Engineer: The target is a minor tail subunit, possibly just one domain of it: MANLLYPKWKEALLQASANSSLTGTVKVALVDTGTYTYSASHEFLSSLSGVVGTAQTIGTKTYTNGVFDGADVTYTAVTGATVEALVFYIDTGTAGTSRLVAYIDTGVTNLPITPNGGDINLSFNVAGIFAL

The starting design is a 92-residue minibinder: SGYMFMFIVVMIDGIEDLDNLSDEDIERILEEIREVLKAEGLTDKAEKIVKLFREALKNPENYIIEREEFKGKTYLFIMLLQPMKLTQSPSQ

The two are predicted to dock like this:
């Protein structure tokens, strides 16, 4: 598998369509790919299935020097199917207008992960923009 | 070590194989990145950011690069990826 952007998000960016910017509310869903299959035609959160636990908002976002960064997130007391992918989306509060952004299944330590009923923490690493 | 995302879109034509970027292709991409950064008001940071993209583009596992055709123009979407980590607390 490979990490993928959603083509409809890329089109929305090029047209400056509503709700296409990462400056909006960005959430990350834990996804069971036994239930959800990525499709290049998927555009909105209403096409997403297989969400394990509750998608979490990335807080303390920064865009310094073109780097999108944010605070780690915690999924509380997670049970359910094995998680095989992370899906990032721009959340408007309405599934039919919330845009899917990225499907990530590679480069994540301990993915796939099978929930044990405890909290799952997703850590984002930041080395800084210039590790010269 | 790295960043969660660094993302840029550049308008550039004539790159035949995104899976096998030549040094010339890379330098063309970096020049377009520099121009976008200048247009966004990041001129004082442009060379440092360009250097970061140059290093990242040497290792395909650390980025997503995708081509999109839109209204007769070719765009490259480039997202630098950082290692992410899941951890799990003991169950209650």
């Amino acid at each position: 598998m490979a990490n993928l952007l959603y083509p409809k998000w890329k089109e929305a960016l090029l047209q400056a369509s509503a709700n296409s910017s990462l400056t909006g509310t960005v959430k990350v869903a834990l996804v069971d790919t036994g239930t959800y299959t990525y499709s290049a035609s998927h555009e909105f959160l209403s096409s997403l299935s297989g969400v394990v636990g509750t998608a979490q908002t990335i807080g303390t976002k920064t865009y310094t020097n073109g780097v999108f960064d944010g605070a780690d997130v915690t999924y509380t007391a997670v049970t359910g199917a094995t998680v095989e992918a992370l899906v990032f989306y721009i959340d408007t509060g309405t599934a039919g207008t919330s845009r899917l952004v990225a499907y990530i299944d590679t480069g994540v330590t301990n993915l796939p992960i099978t929930p044990n009923g405890g909290d799952i923490n997703l850590s984002f690493n930041v080395a800084g923009i210039f590790a010269l | 070590s790295g960043y969660m995302f660094m993302f840029i879109v550049v308008m550039i034509d004539g790159i035949e194989d995104l899976d096998n970027l030549s040094d010339e292709d890379i330098e063309r991409i970096l020049e377009e990145i520099r121009e976008v950064l200048k247009a966004e008001g990041l001129t004082d940071k442009a060379e440092k950011i360009v250097k970061l993209f140059r290093e990242a583009l040497k290792n395909p596992e650390n980025y997503i690069i995708e081509r999109e055709e839109f209204k007769g123009k070719t765009y490259l979407f480039i997202m630098l990826l950082q290692p992410m980590k899941l951890t799990q607390s003991p169950s209650q």

How does it sit?

Analyst: Every structure and effect on binding here is a computational judgment, not a measurement. The binder's first three strands cover target residues including Trp9, Leu13, Leu14 and Phe68, while binder Glu66 and Glu68 form salt bridges with target Lys10. Its fourth strand pairs with the target backbone at Thr109, Asn121 and Ser123.

Engineer: The first step changes binder valine 9 to tyrosine and serine 91 to glutamine. What happens?

Analyst: Val9 grazes target Leu14, and Ser91 rests on target Asn116 and Gly117. The variant ranks far worse than the start. It has no reliable placement, so crowding by tyrosine is only a guess.

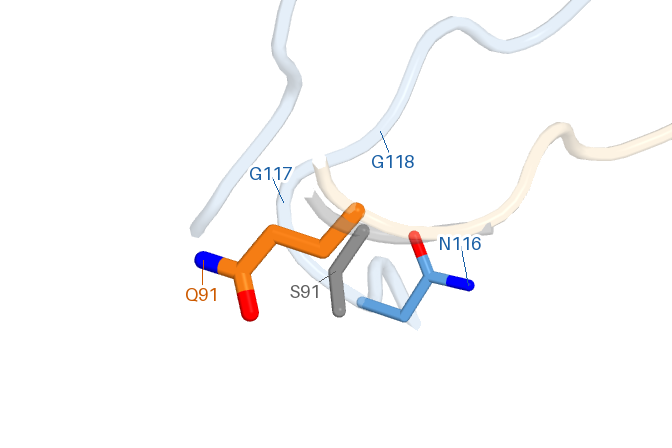
Serine 91 to glutamine near target Asn116, Gly117 and Gly118, with the old side chain gray, the new orange and the target blue. Each close-up shows one of several predicted models, with close polar atoms joined by dashes; the text follows the consensus of the predictions, so the two can differ.

Engineer: What about tyrosine 75 to methionine with phenylalanine 77 to tyrosine?

Analyst: Both third-strand rings touch target Leu14, and Phe77 also meets target Lys10 and Leu13. This is inferior by the score, with an uncertain pose. Losing a ring or adding a hydroxyl may suit those leucines poorly.

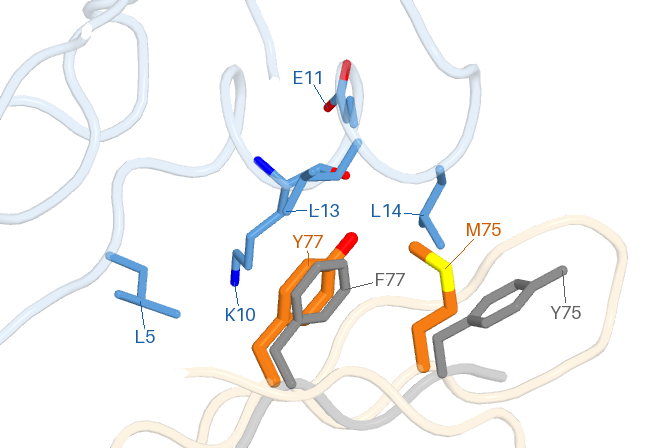
Both changes overlaid on the earlier pose, near target Lys10, Leu13 and Leu14.

Engineer: And glutamate 66 to histidine, phenylalanine 77 to leucine and glutamine 88 to valine?

Analyst: Glu66 bonds to target Lys10 and the Leu5 backbone, Phe77 covers the target helix, and Gln88 hydrogen-bonds to the backbone of target Thr114 and Asn116. The modelled interaction gets much weaker. No dependable pose emerges, though losing two polar anchors could contribute.

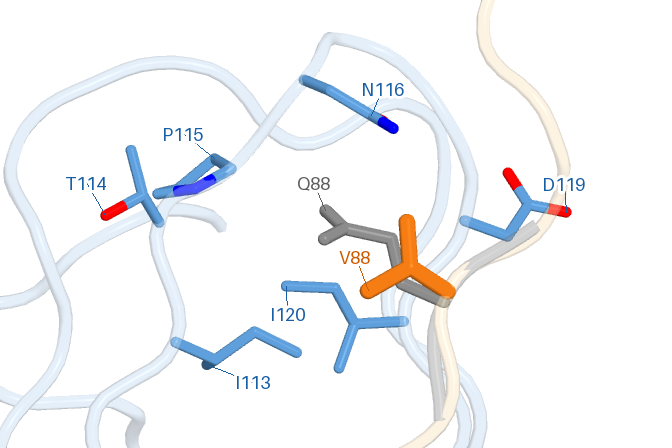
Glutamine 88 to valine near target Ile113, Thr114 and Asn116.

Engineer: Next come tyrosine 3 to phenylalanine, methionine 4 to alanine and lysine 85 to threonine.

Analyst: Tyr3 touches target Val67 and Gly128, Met4 sits among target Ile58, Phe68, Phe88 and Phe124, and Lys85 meets target Thr109 and Ser123. This ranks better and becomes the baseline. Phe3 has no lasting contact and Ala4 only faint ones, while Thr85 adds a hydrogen bond with target Ser123. Threonine favors strands, and alanine may let the sheet resettle, but their effects cannot be separated.

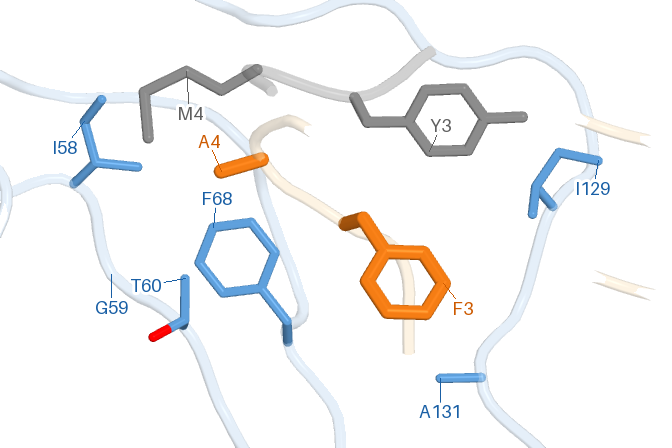
Tyrosine 3 to phenylalanine and methionine 4 to alanine near target Ile58 and Phe68, with the old binder overlaid on the new pose.

Engineer: How about phenylalanine 5 to arginine, glutamate 68 to glutamine and phenylalanine 70 to tryptophan?

Analyst: Phe5 now lies against target Leu22 and Val26, Glu68 pairs with target Lys10, and Phe70 covers target Leu14 and Gln15. By the model, binding is much less likely. The pose is unresolved, but placing a charge among nonpolar residues while removing a salt bridge is plausibly costly.

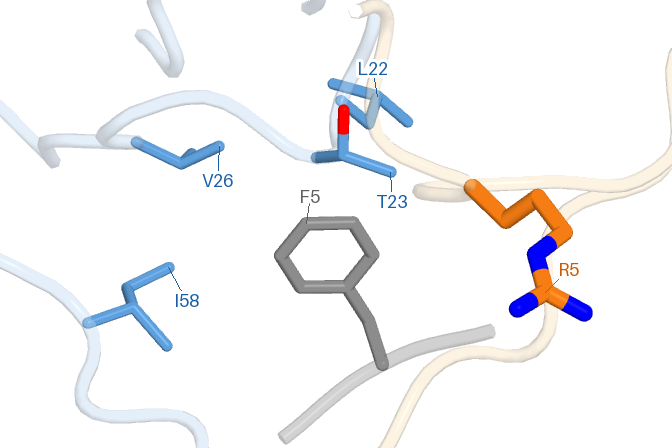
Phenylalanine 5 to arginine overlaid on the earlier pose, near target Leu22 and Val26.

Engineer: What follows from phenylalanine 3 to asparagine, phenylalanine 7 to tyrosine and lysine 48 to arginine?

Analyst: Phe3 has no regular partner, Phe7 contacts target Trp9, Leu13 and Leu22, and Lys48 brushes target Leu132. The design ranks worse. Asn3 reaches target Phe68 and Asp69, Arg48 stays peripheral, and Tyr7 keeps the same neighbors. The contacts offer no clear explanation, though a hydroxyl may be unwelcome in that greasy patch.

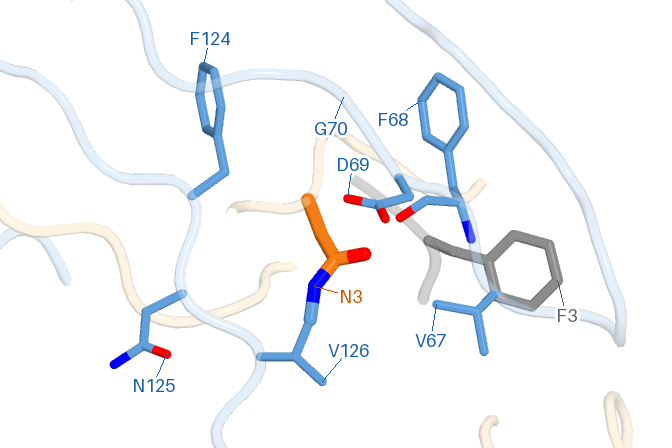
Phenylalanine 3 to asparagine near target Phe68 and Asp69, with the old binder overlaid on the new pose.

Engineer: And valine 9 to alanine with threonine 87 to serine?

Analyst: Val9 skims target Leu13 and Leu14, and Thr87 pairs backbones with target Asn121. By the score, the result is inferior. Ala9 loses touch, while Ser87 keeps the pairing. Both changes remove beta branching, which may loosen their strands.

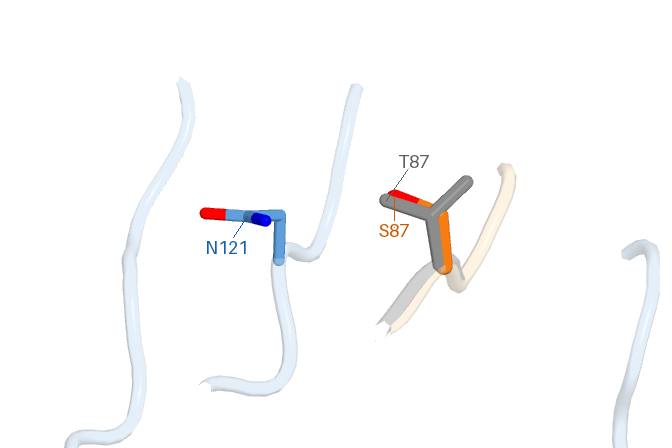
Threonine 87 to serine beside target Asn121.

Engineer: Take phenylalanine 5 to arginine, lysine 45 to isoleucine and phenylalanine 77 to tryptophan.

Analyst: Phe5 contacts target Leu22 and Val26, Lys45 grazes target Tyr63, and Phe77 lies on the target helix. The modelled interaction weakens greatly, leaving no trustworthy pose. Arg5 is again a suspect, though tryptophan could also crowd the helix.

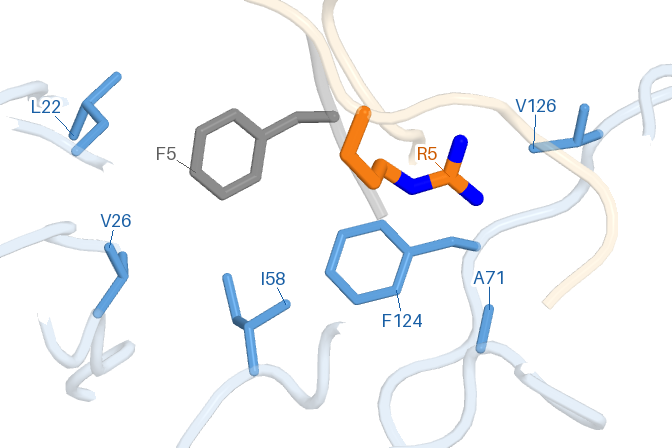
Phenylalanine 5 to arginine overlaid on the earlier pose, near target Leu22, Val26 and Phe124.

Engineer: What of glutamate 66 to leucine and glutamine 88 to leucine?

Analyst: Both original side chains hydrogen-bond to target backbone, at Leu5 and at Thr114 and Asn116 respectively. The pair ranks far worse and cannot be placed with confidence. Leucine can supply neither those bonds nor the salt bridge to target Lys10, a likely reason.

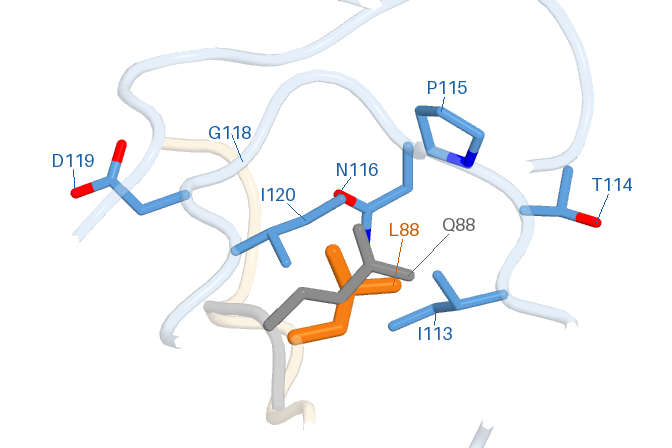
Glutamine 88 to leucine near target Thr114, Asn116 and Ile120.

Engineer: Then leucine 81 to alanine with threonine 87 to valine?

Analyst: Leu81 leans on target Ile104, and Thr87 pairs with target Asn121. This is far inferior by the score, and its position is undetermined. Valine could keep a backbone bond, so the cost may lie in lost leucine packing or threonine's missing hydroxyl.

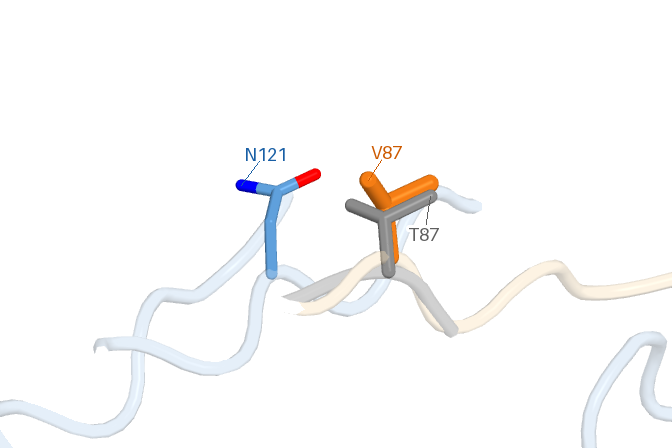
Threonine 87 to valine beside target Asn121.

Engineer: How do lysine 45 to tryptophan and glutamate 66 to valine fare?

Analyst: Lys45, on the second helix, just reaches target Tyr63, while Glu66 holds target Leu5 and Lys10. The variant is much less likely to bind, by the model. No clear arrangement appears, but losing the carboxylate is a recurring suspect.

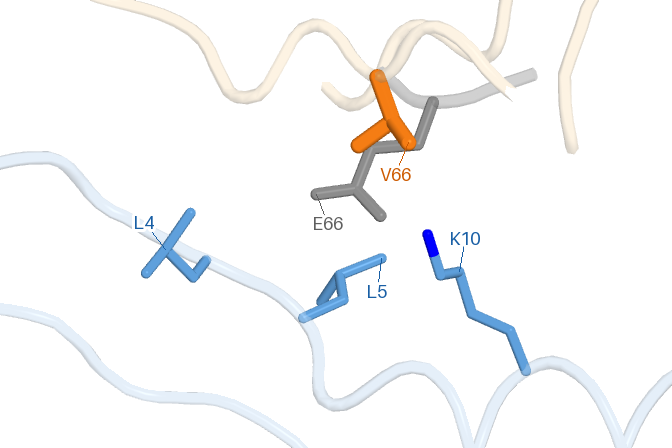
Glutamate 66 to valine near target Leu4, Leu5 and Lys10.

Engineer: And alanine 4 to asparagine with glutamate 66 to phenylalanine?

Analyst: Ala4 lightly touches target Ile58, Gly59, Thr60 and Phe68, and Glu66 bridges to target Lys10. This ranks far below the baseline, without a credible pose. A ring cannot replace glutamate's polar bonds, and asparagine may fit its largely nonpolar surroundings badly.

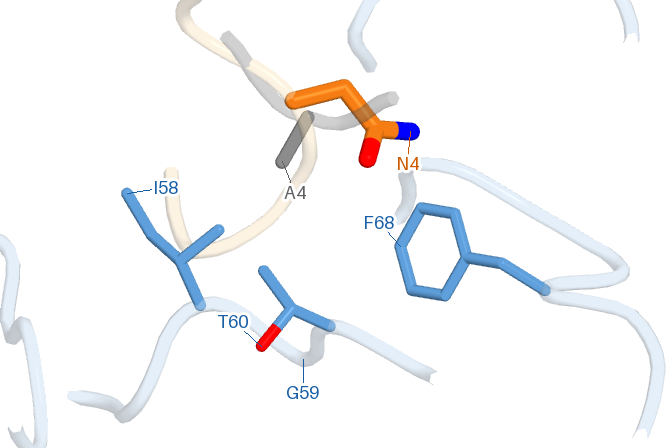
Alanine 4 to asparagine overlaid on the earlier pose, near target Ile58 and Phe68.

Engineer: What about valine 9 to isoleucine and lysine 48 to serine?

Analyst: Val9 has only glancing contact with target Leu13 and Leu14, as Lys48 does with target Leu132. The modelled interaction gets stronger, and both changes enter the baseline. Ile9 settles against target Leu13, Ser48 has no stable partner, and binder Phe5 gains a backbone bond with target Phe68. Isoleucine may help by adding reach while keeping beta branching, though serine could contribute.

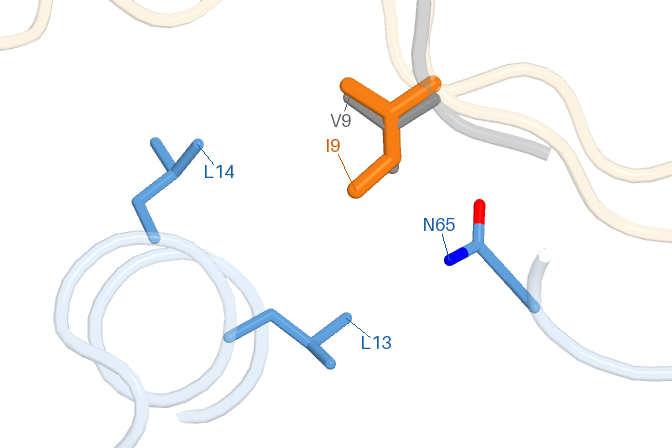
Valine 9 to isoleucine near target Leu13, Leu14 and Asn65.

Engineer: Next are phenylalanine 7 to leucine and glutamate 61 to lysine.

Analyst: Phe7 contacts target Trp9, Leu13, Leu22 and Asn65 and pairs backbones with target Gly66. Glu61, in a loop, has no consistent contact. The outcome is far inferior by the score. Leu7 retains only target Trp9 and Leu22, and Lys61 stays unengaged. Leucine probably underfills the site, although the charge reversal may matter too.

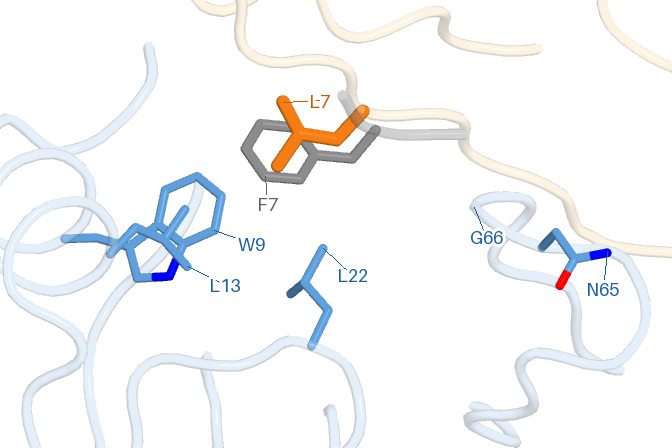
Phenylalanine 7 to leucine near target Trp9, Leu13 and Leu22.

Engineer: Consider glutamate 68 to tyrosine, tyrosine 75 to tryptophan and methionine 79 to leucine.

Analyst: Glu68 pairs with target Lys10, Tyr75 touches target Leu14, and Met79 lies against target Leu5 and Trp9. Binding becomes far less likely, by the model. With no settled pose, the lost salt bridge and altered packing are only candidate causes.

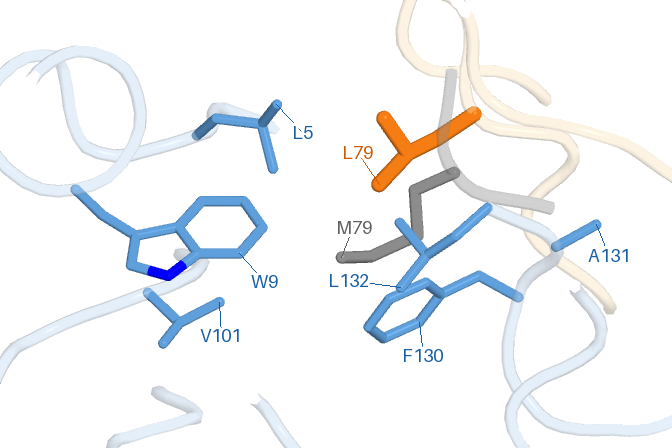
Methionine 79 to leucine near target Leu5 and Trp9.

Engineer: And asparagine 62 to phenylalanine with glutamine 82 to serine?

Analyst: Both sit in loops, Asn62 without a persistent contact and Gln82 against target Ile129. This is superior by the score and becomes the baseline. Phe62 covers target Ile129 and Phe130, while Ser82 meets target Phe124 and Phe130. The ring plausibly buries more nonpolar surface and the smaller serine may make room, but neither is tested alone.

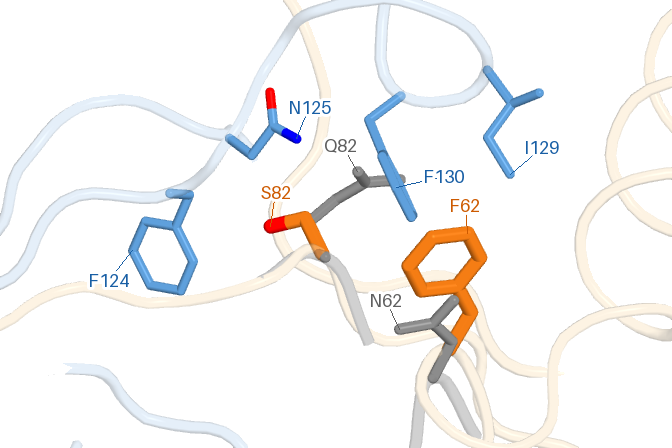
Glutamine 82 to serine and asparagine 62 to phenylalanine near target Phe124, Ile129 and Phe130.

Engineer: What happens with isoleucine 9 to leucine and proline 83 to phenylalanine?

Analyst: Ile9 touches target Leu13, while Pro83 bonds to the backbone of target Asn125 and rests on target Phe130. The variant ranks much worse, and its placement is doubtful. Proline may shape the approach to the fourth strand, and leucine lacks isoleucine's beta branch.

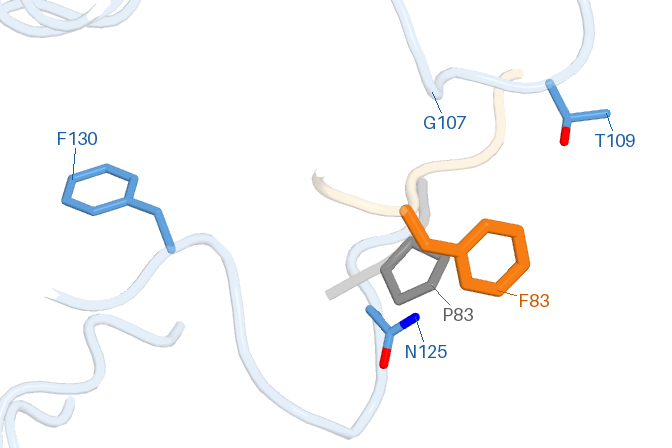
Proline 83 to phenylalanine near target Asn125 and Phe130.

Engineer: How about isoleucine 64 to glutamine and phenylalanine 77 to leucine?

Analyst: Ile64 contacts target Asn3 and Leu5, and Phe77 spans target Lys10, Leu13 and Leu14. The modelled interaction is far weaker, with no firm pose. Both changes probably thin the sheet's hydrophobic face.

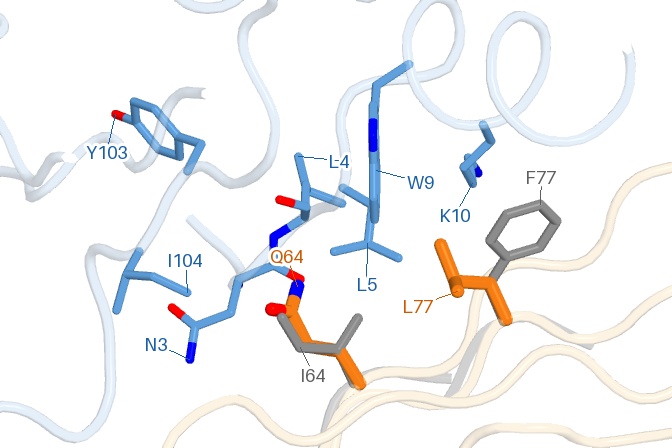
Both changes overlaid on the earlier pose, near target Asn3, Leu5 and Lys10.

Engineer: And serine 82 to glutamate with glutamine 88 to valine?

Analyst: Ser82 touches target Phe124 and Phe130, and Gln88 bonds to target Thr114 and Asn116. This ranks far worse. Glu82 gains a hydrogen bond to the backbone of target Val126 but leaves target Phe124. Val88 keeps its packing partners yet loses both hydrogen bonds, suggesting that packing alone is insufficient there, though the new charge may also hurt.

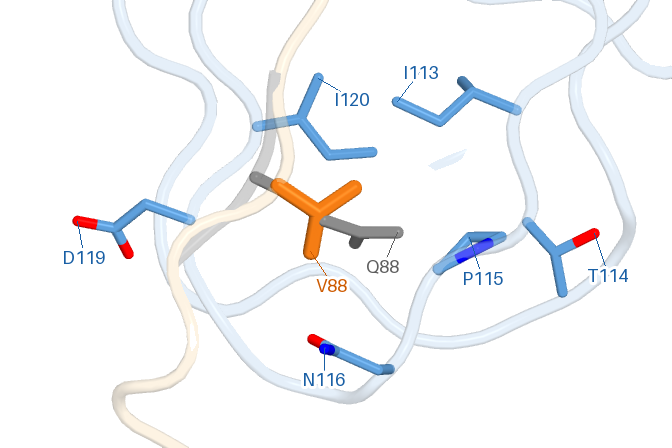
Glutamine 88 to valine near target Thr114, Asn116 and Ile120.

Engineer: Which design comes out best?

Analyst: The baseline carrying Phe3, Ala4, Ile9, Ser48, Phe62, Ser82 and Thr85 ranks far better than the start, with a confidently predicted interface: SGFAFMFIIVMIDGIEDLDNLSDEDIERILEEIREVLKAEGLTDKAESIVKLFREALKNPEFYIIEREEFKGKTYLFIMLLSPMTLTQSPSQ

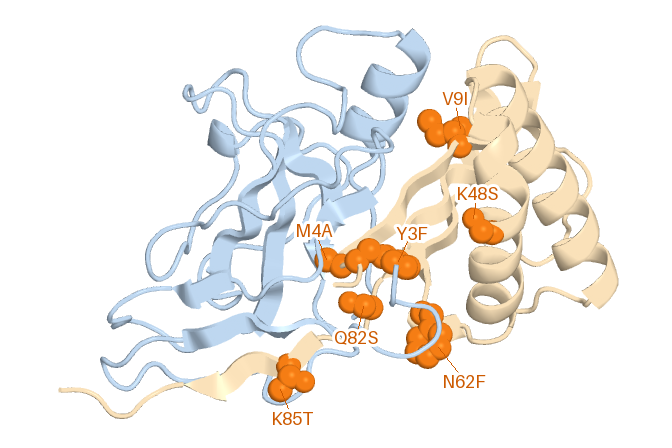
The final complex, with the target pale blue, the binder pale orange and side chains that differ from the start as orange spheres.

Engineer: So what does this target want from a binder?

Analyst: Every step combines changes, so individual preferences are inferences. The predictions favor a hydrophobic sheet face, with binder Phe5, Phe7, Ile9, Phe77 and Met79 covering target Trp9, Leu13, Leu14 and nearby nonpolar residues. They also favor an aromatic ring at binder position 62 and a small residue at 82, both beside target Phe130.

The preferred polar anchors are glutamates at binder positions 66 and 68 for target Lys10, and glutamine at 88 for the target backbone. Pro83 and the fourth strand supply backbone pairing, with threonines at 85 and 87 and hydrophobic packing from Met84 and Leu86. The predictions argue against trading those anchors for nonpolar side chains, putting a charge at position 5, or resizing or hydroxylating the rings at 7 and 77.